# Side-chain replacements in a nanobody against a Vibrio cholerae response regulator

The target was a response regulator transcription factor from Vibrio cholerae.

Target sequence: MKIMIVEDDRIQATSLKLKLRQLGLDDVILAENGFAALELCNKVGIDLMFCDIRMRQFDGISFFTKIT

Starting nanobody binder, numbered sequentially: EVQLVESGGGVVQPGGSLRLSCVASRIDVSRYSTAWYRQTPGNQRDWLATIIGYGDKVYADSVKGRFTVSRDNAKNTVYLQMNSLRPEDTALYYCRDIYYGYWGQGTLVTVSS

Backbone model:
């Protein structure tokens, strides 16, 4: 199962990745903003996405609109 | 404005190796994602690999196992190591900044005997 975390705060992104690894979910990609996330979603299969809608550089509402 | 300059292209024999460089200005490759693409005449640019700002690397199936993306954060430079090159790898190779969407000028790779 391939998981994406979309988070511009490096500490929060890394912390969530570590917690997922502790649950046995170690196929995790971190994206630093919505533009990186959108690019990768078009290129690789993502089964589950965690997105912070308050990201400074590309809010989660705008990102969600662009992937639909 | 972001500037990307590719280099390292050239002519190699099948089975050979090359390392491409992408020197970035006005964007931090340690924080923002950079991708490699290639293009043959008359075709769309094909995605090859991305190194994510956090450091994860993803590859297109067509190059997985042969190409490796990496970076040197001190030089603000992203690399594409290409091994086991084939004639069909002949193309103009571009790096791209994912956040702003700028492209470099491209560097030509020719794989022929």
């Amino acid at each position: 199962m391939k998981i994406m975390i979309v988070e511009d705060d490096r500490i929060q992104a890394t912390s969530l990745k570590l917690k997922l690894r502790q649950l046995g979910l170690d196929d995790v990609i971190l994206a630093e903003n919505g533009f990186a996330a959108l690019e990768l979603c078009n290129k690789v299969g993502i089964d589950l996405m965690f997105c912070d809608i308050r990201m400074r550089q590309f809010d989660g509402i705008s990102f969600f609109t662009k992937i639909t | 404005e972001v500037q990307l300059v590719e280099s390292g292209g050239g002519v190699v024999q099948p089975g050979g190796s090359l390392r491409l460089s992408c020197v970035a200005s006005r964007i931090d490759v340690s924080r923002y994602s950079t991708a490699w693409y290639r293009q043959t005449p008359g075709n769309q640019r094909d995605w090859l690999a991305t190194i994510i700002g956090y450091g994860d690397k993803v590859y297109a199936d067509s190059v997985k196992g042969r190409f490796t993306v990496s970076r040197d954060n001190a030089k603000n430079t992203v690399y594409l190591q290409m091994n086991s090159l084939r004639p069909e790898d002949t193309a103009l190779y571009y790096c791209r900044d994912i956040y702003y969407g700028y492209w470099g000028q491209g560097t030509l790779v020719t794989v022929s005997s």

All structures and outcomes described here were predicted, and none was measured.

1. The first candidate combined G53N, V58E and I98N. In the starting binder, the first baseline, G53 made a backbone hydrogen bond to target E32, V58 grazed target I29, L40 and V44, and I98 rested on target F35, A36 and E39. With these replacements, the binder was predicted to fall far short of the baseline. No reliable pose emerged. Polar groups may have suited the largely nonpolar patches poorly, but no single replacement could be blamed.

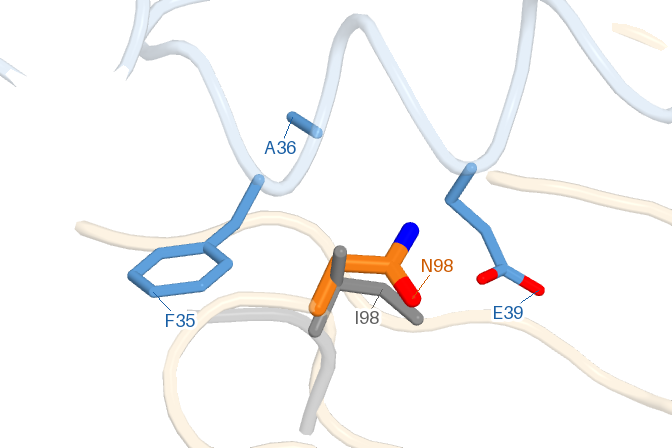
Binder replacement I98N beside target F35, A36 and E39, with the old side chain gray, the new one orange and target residues blue. Each close-up shows one of several predicted models, with close polar atoms joined by dashes; some don't hold up in repeat predictions, and the text doesn't count them.

2. S33D replaced a CDR1 serine that hydrogen-bonded to target E32 through both backbone and side chain. Predicted binding deteriorated sharply. The complex could not be modelled with confidence, probably because aspartate set a negative charge against the glutamate.

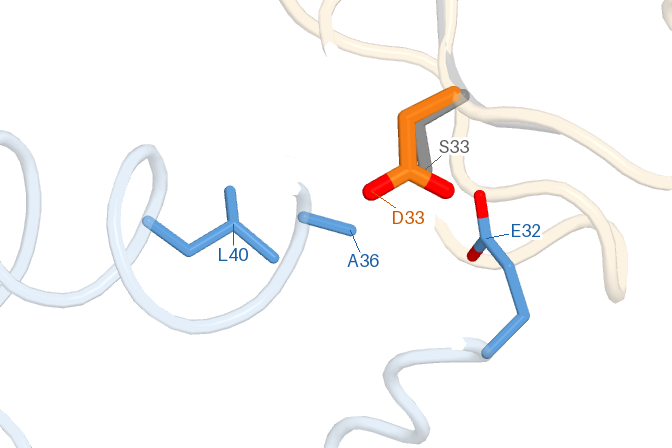
S33D, laid onto the baseline pose, near target E32, A36 and L40.

3. D56L removed a CDR2 aspartate that formed a salt bridge with target K17 and a hydrogen bond to the target L30 backbone. The prediction was a probable improvement, making this the baseline. Leucine packed against target I29 and L40, and binder T50 took over from Y37 in hydrogen-bonding to target E39. Covering nonpolar surface apparently outweighed the lost polar contacts.

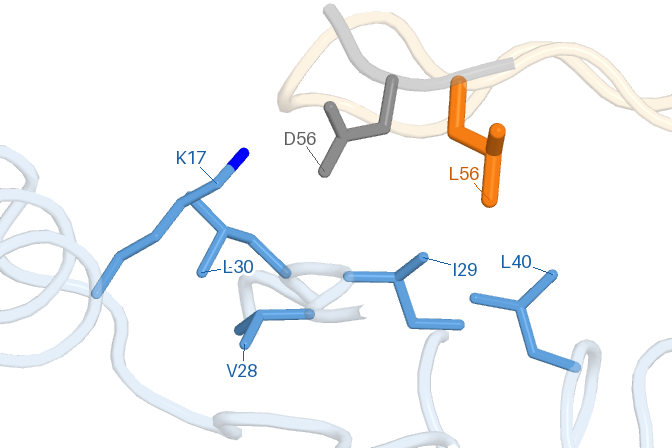
D56L among target K17, V28, I29, L30 and L40.

4. I98Y changed a CDR3 residue that now lay against target F35 and E39. The binder was predicted to hold the target more tightly, and the replacement was kept. Tyrosine reached target F35, A36, E39 and L40 and made a backbone hydrogen bond to target N33, while binder R96 gained contact with target F35. The broad ring probably covered this helix more fully.

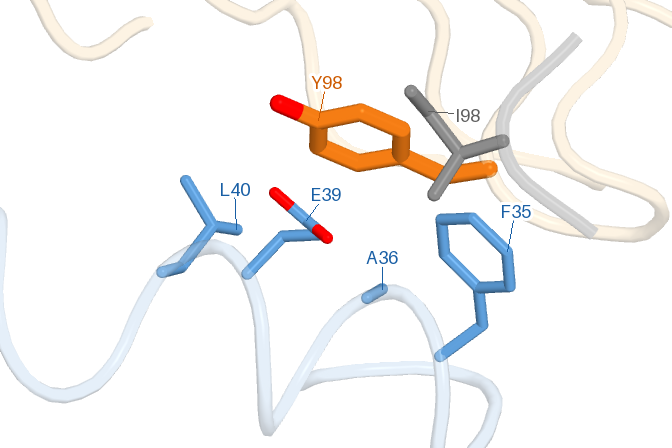
I98Y against target F35, A36, E39 and L40.

5. G53A was paired with Y54H. Binder G53 bonded to target E32 through its backbone, while Y54 hydrogen-bonded to the target E7 backbone and packed against target R10, A13, L30, A31 and E32. The computed effect on binding was strongly unfavorable. Both hydrogen bonds disappeared, alanine pressed against target E32, and histidine retained only target R10 and L30. Together the changes seemed to unseat the CDR2 tip.

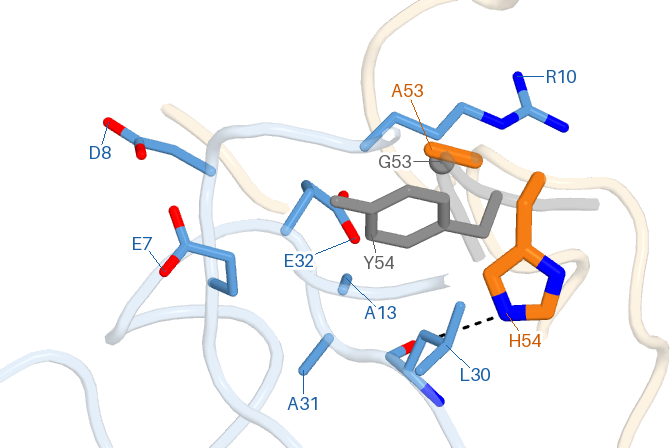
G53A and Y54H near target E7, R10, A13, L30, A31 and E32.

6. I52T accompanied Y54H, altering the binder isoleucine that touched target L40 along with the same tyrosine. With both in place, the binder was predicted to underperform the baseline. Threonine packed against target L30 and hydrogen-bonded to its backbone, and histidine kept most of the tyrosine's contacts. However, binder L56, V58 and Y98 lost touch with target I29, V44 and L40, respectively, which may have cost more than was gained.

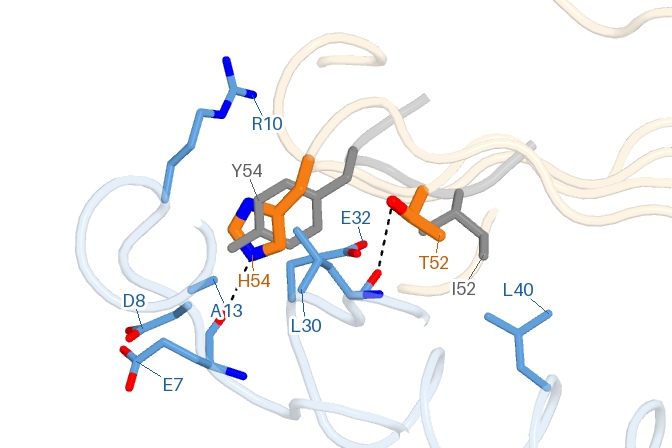
I52T and Y54H near target E7, R10, A13, L30, E32 and L40.

7. G53A was next tested alone, at the glycine bonded to target E32. Predicted binding declined. Alanine's backbone bonded to target R10 instead, its contact with target E32 became simple packing, and binder Y99 lost a backbone bond to target Q57. Even a methyl group seemed awkward here. The larger loss in candidate 5 suggested that Y54H had added a cost of its own.

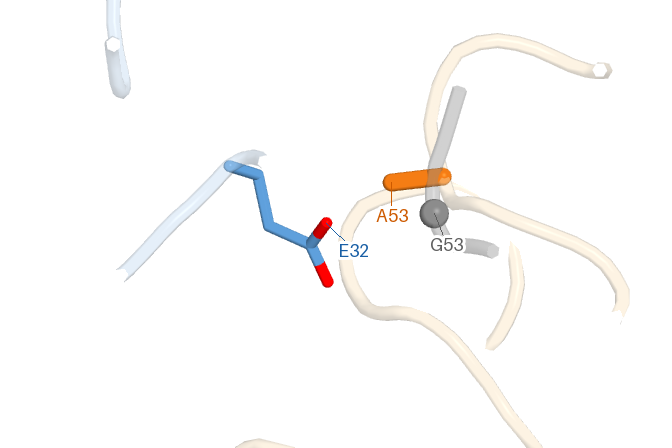
G53A beside target E32.

8. Y32H was combined with Y54H. Binder Y32 only brushed target E32 and N33, whereas Y54 lay across the surface around target R10 and L30. The prediction was a severe impairment. Binder H32 remained peripheral, and H54 kept the bond to target E7 but gave up target A13 and A31 while gaining D8. Binder V58 also left target V44. Reduced nonpolar packing may have contributed, though the contacts hardly explained so large a loss.

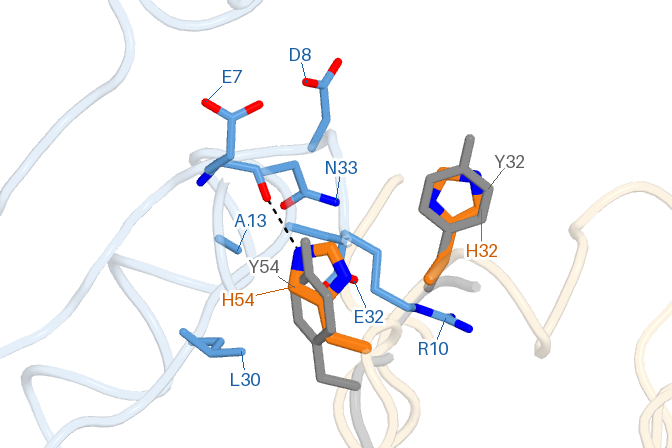
Y32H and Y54H near target E7, D8, R10, A13, L30, E32 and N33.

9. I52T, L56S and K57L were introduced together. Binder I52 had touched target L40, L56 had touched target I29, and K57 had no lasting contact. The binder was predicted to bind more tightly and became the baseline. T52 and S56 both hydrogen-bonded to the target L30 backbone, S56 still touched target I29, and L57 made no stable contact. Binder Y54 added a bond to the target D8 backbone. Two small hydroxyl side chains plausibly suited the exposed strand edge, although credit belonged to the three replacements jointly.

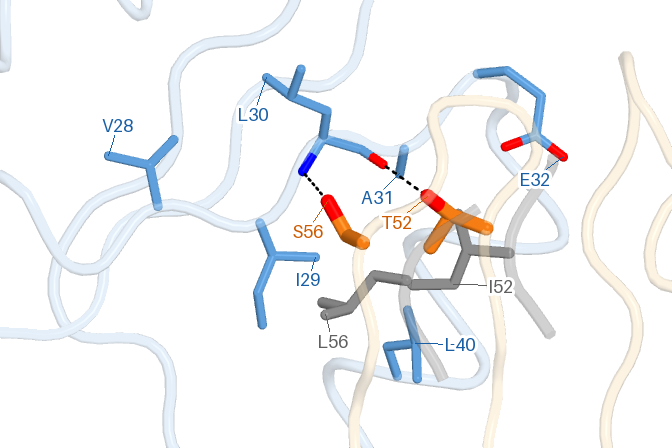
I52T and L56S along target V28, I29, L30, A31, E32 and L40.

10. Y32H and Y54H were applied to this baseline. Binder Y32 still skimmed target E32 and N33, and Y54 bonded to the backbones of target E7 and D8 amid extensive packing. The computed effect was favorable, and both were carried forward. H32 stayed marginal, while H54 retained only the bond to target E7 and packing on target R10, L30 and E32. These reduced contacts did not explain the gain. The reversal from candidate 8 suggested that the pair's effect depended on the changes at binder positions 52, 56 and 57.

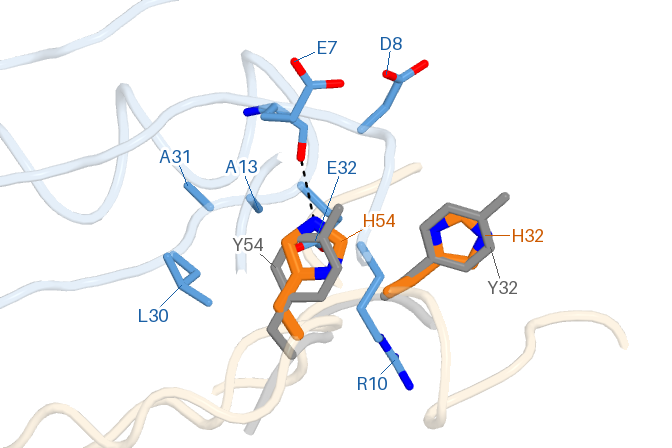
Y32H and Y54H near target E7, D8, R10, A13, L30, A31 and E32.

11. S33A came with Y100D and G101D. Binder S33 held target E32 by two hydrogen bonds, while Y100 and G101 grazed target F35. The candidate was predicted to trail the baseline by a wide margin. Alanine kept only the backbone bond, neither aspartate made lasting contact, and binder Y98 lost its bond to target N33. The missing hydroxyl and the added negative charge near an acidic surface were both plausible causes.

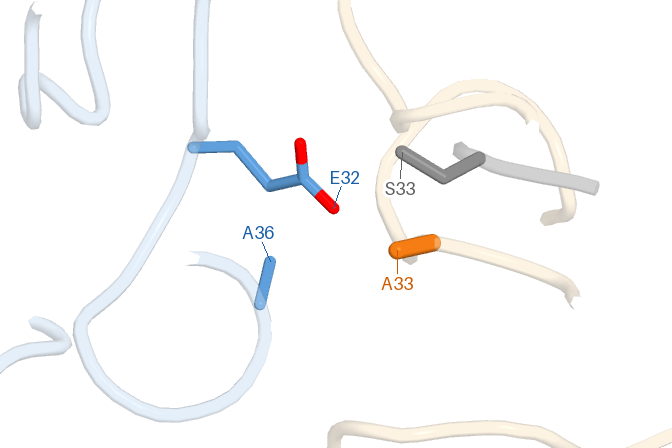
S33A beside target E32 and A36.

12. Y98F removed the hydroxyl from the ring lying on target F35, A36 and E39. Predicted binding worsened. Phenylalanine kept those contacts and the backbone bond to target N33, but binder Y37 lost target K43 and R96 lost target F35. The hydroxyl had no identified partner, so its benefit may have been indirect.

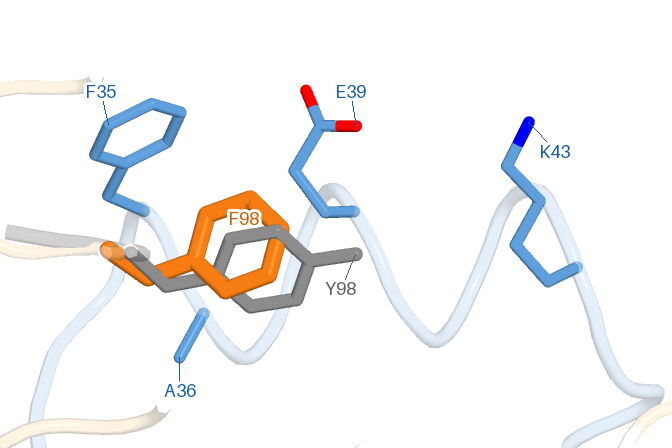
Y98F near target F35, A36, E39 and K43.

13. R31K, Y98K and Y100W were combined. Binder R31 and Y100 lightly touched target E32 and F35, respectively, while Y98 covered the helix bearing target F35. The prediction was a large impairment. K31 stayed marginal, W100 had no persistent contact, and K98 touched only target E39. Binder Y37, W47 and R96 also lost packing. Removal of the ring at 98 was a likely cause, though it was not isolated.

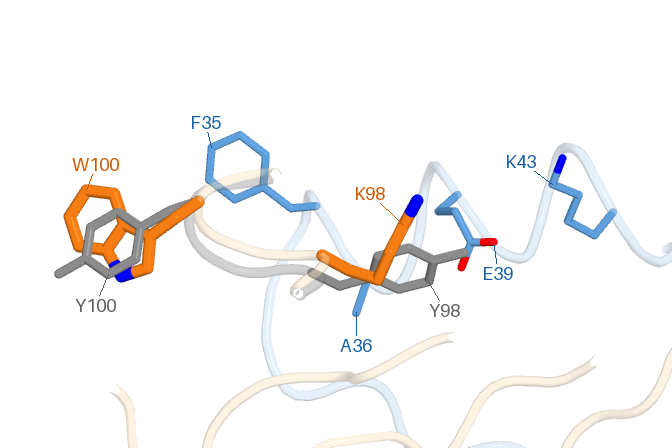
Y98K and Y100W near target F35, A36, E39 and K43.

14. S30E changed a CDR1 serine whose backbone bonded to target R10. The binder was predicted to bind about as tightly as before, and the baseline stood. Glutamate kept that bond and added a salt bridge to target R10. The cost of stripping water from the charges may have cancelled their attraction.

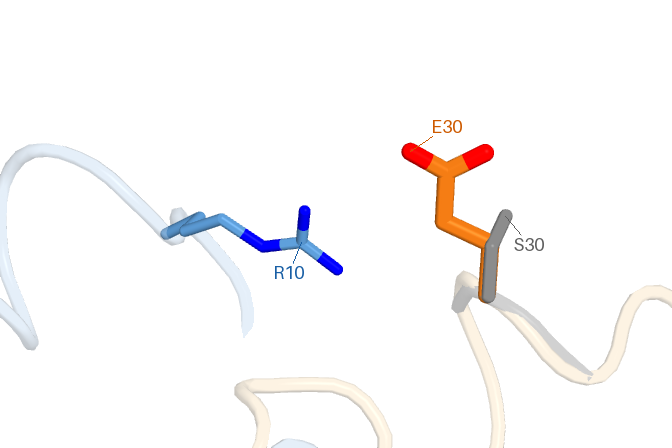
S30E beside target R10.

15. S30I was paired with R96I. Binder S30 bonded to target R10, while R96 packed against target F35 and formed a salt bridge with target E39. The computed effect was highly unfavorable. Neither isoleucine maintained contact, and binder Y98 lost target N33 and F35. The arginine may have supported the neighboring ring, but S30I could also have contributed.

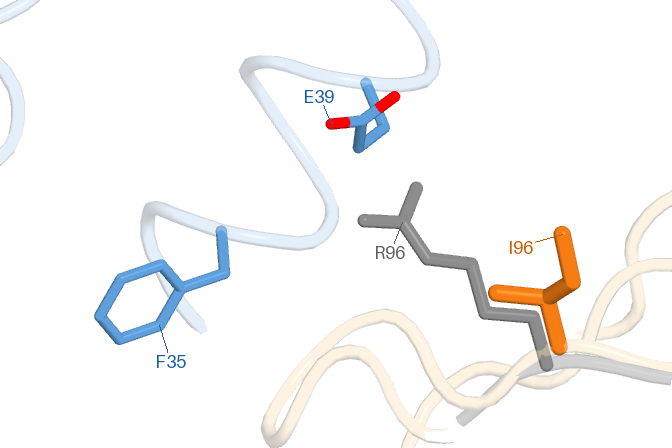
R96I near target F35 and E39.

16. Y98R replaced the tyrosine that bonded to target N33 and covered target F35, A36 and E39. The binder was predicted to underperform the baseline badly. Arginine contacted only target E39, forming a salt bridge, while binder R96 lost its own bridge to that residue and its packing on target F35. The new charge apparently displaced an existing partner while sacrificing the ring's coverage.

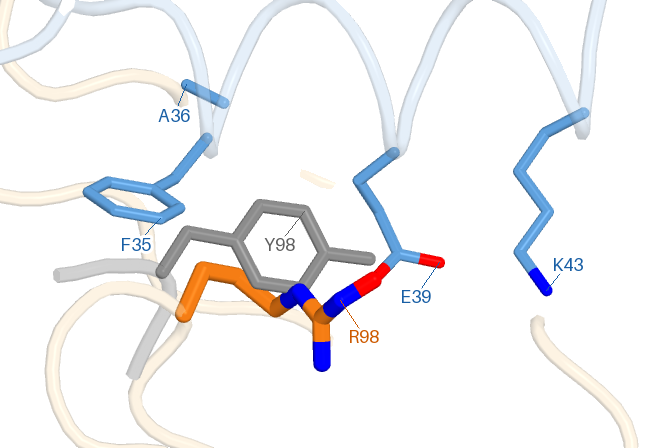
Y98R near target F35, A36, E39 and K43.

Candidate 10 was the best design, with a confidently modelled interface and predicted binding far better than at the start. Its net replacements were Y32H, I52T, Y54H, D56S, K57L and I98Y.

Final sequence: EVQLVESGGGVVQPGGSLRLSCVASRIDVSRHSTAWYRQTPGNQRDWLATITGHGSLVYADSVKGRFTVSRDNAKNTVYLQMNSLRPEDTALYYCRDYYYGYWGQGTLVTVSS

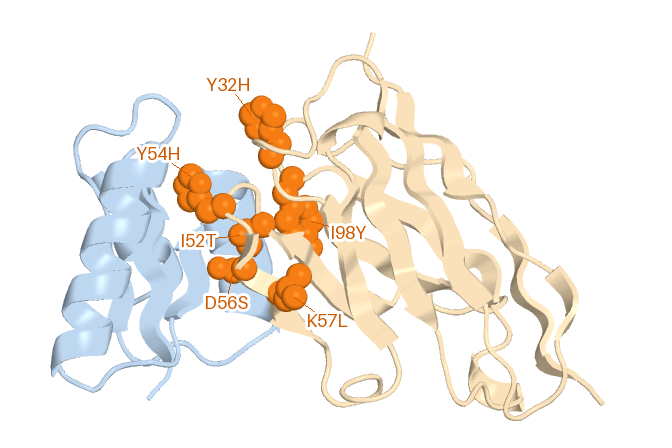
The final complex, with the target pale blue, the binder pale orange and side chains differing from the start as orange spheres.

On the target helix bearing F35, A36 and E39, the predictions favored tyrosine at binder position 98 over isoleucine, phenylalanine and especially arginine, with binder R96 paired to target E39. Binder Y37, W47, T50 and V58 supplied packing around target L40, K43 and V44. At target E32, the predictions favored serine at binder position 33 and glycine at 53. Along the target L30 backbone, they favored small hydroxyl side chains at binder positions 52 and 56, introduced with L57. Binder position 54 carried a ring against target R10 and L30, and histidine there was favored only together with H32 on the remodelled CDR2.

The predictions argued against a negative charge facing target E32, added bulk at binder position 53 and a basic side chain at 98. Salt bridges were no guarantee of better predicted binding, since the one to target K17 was dispensable and the one added at target R10 brought no gain.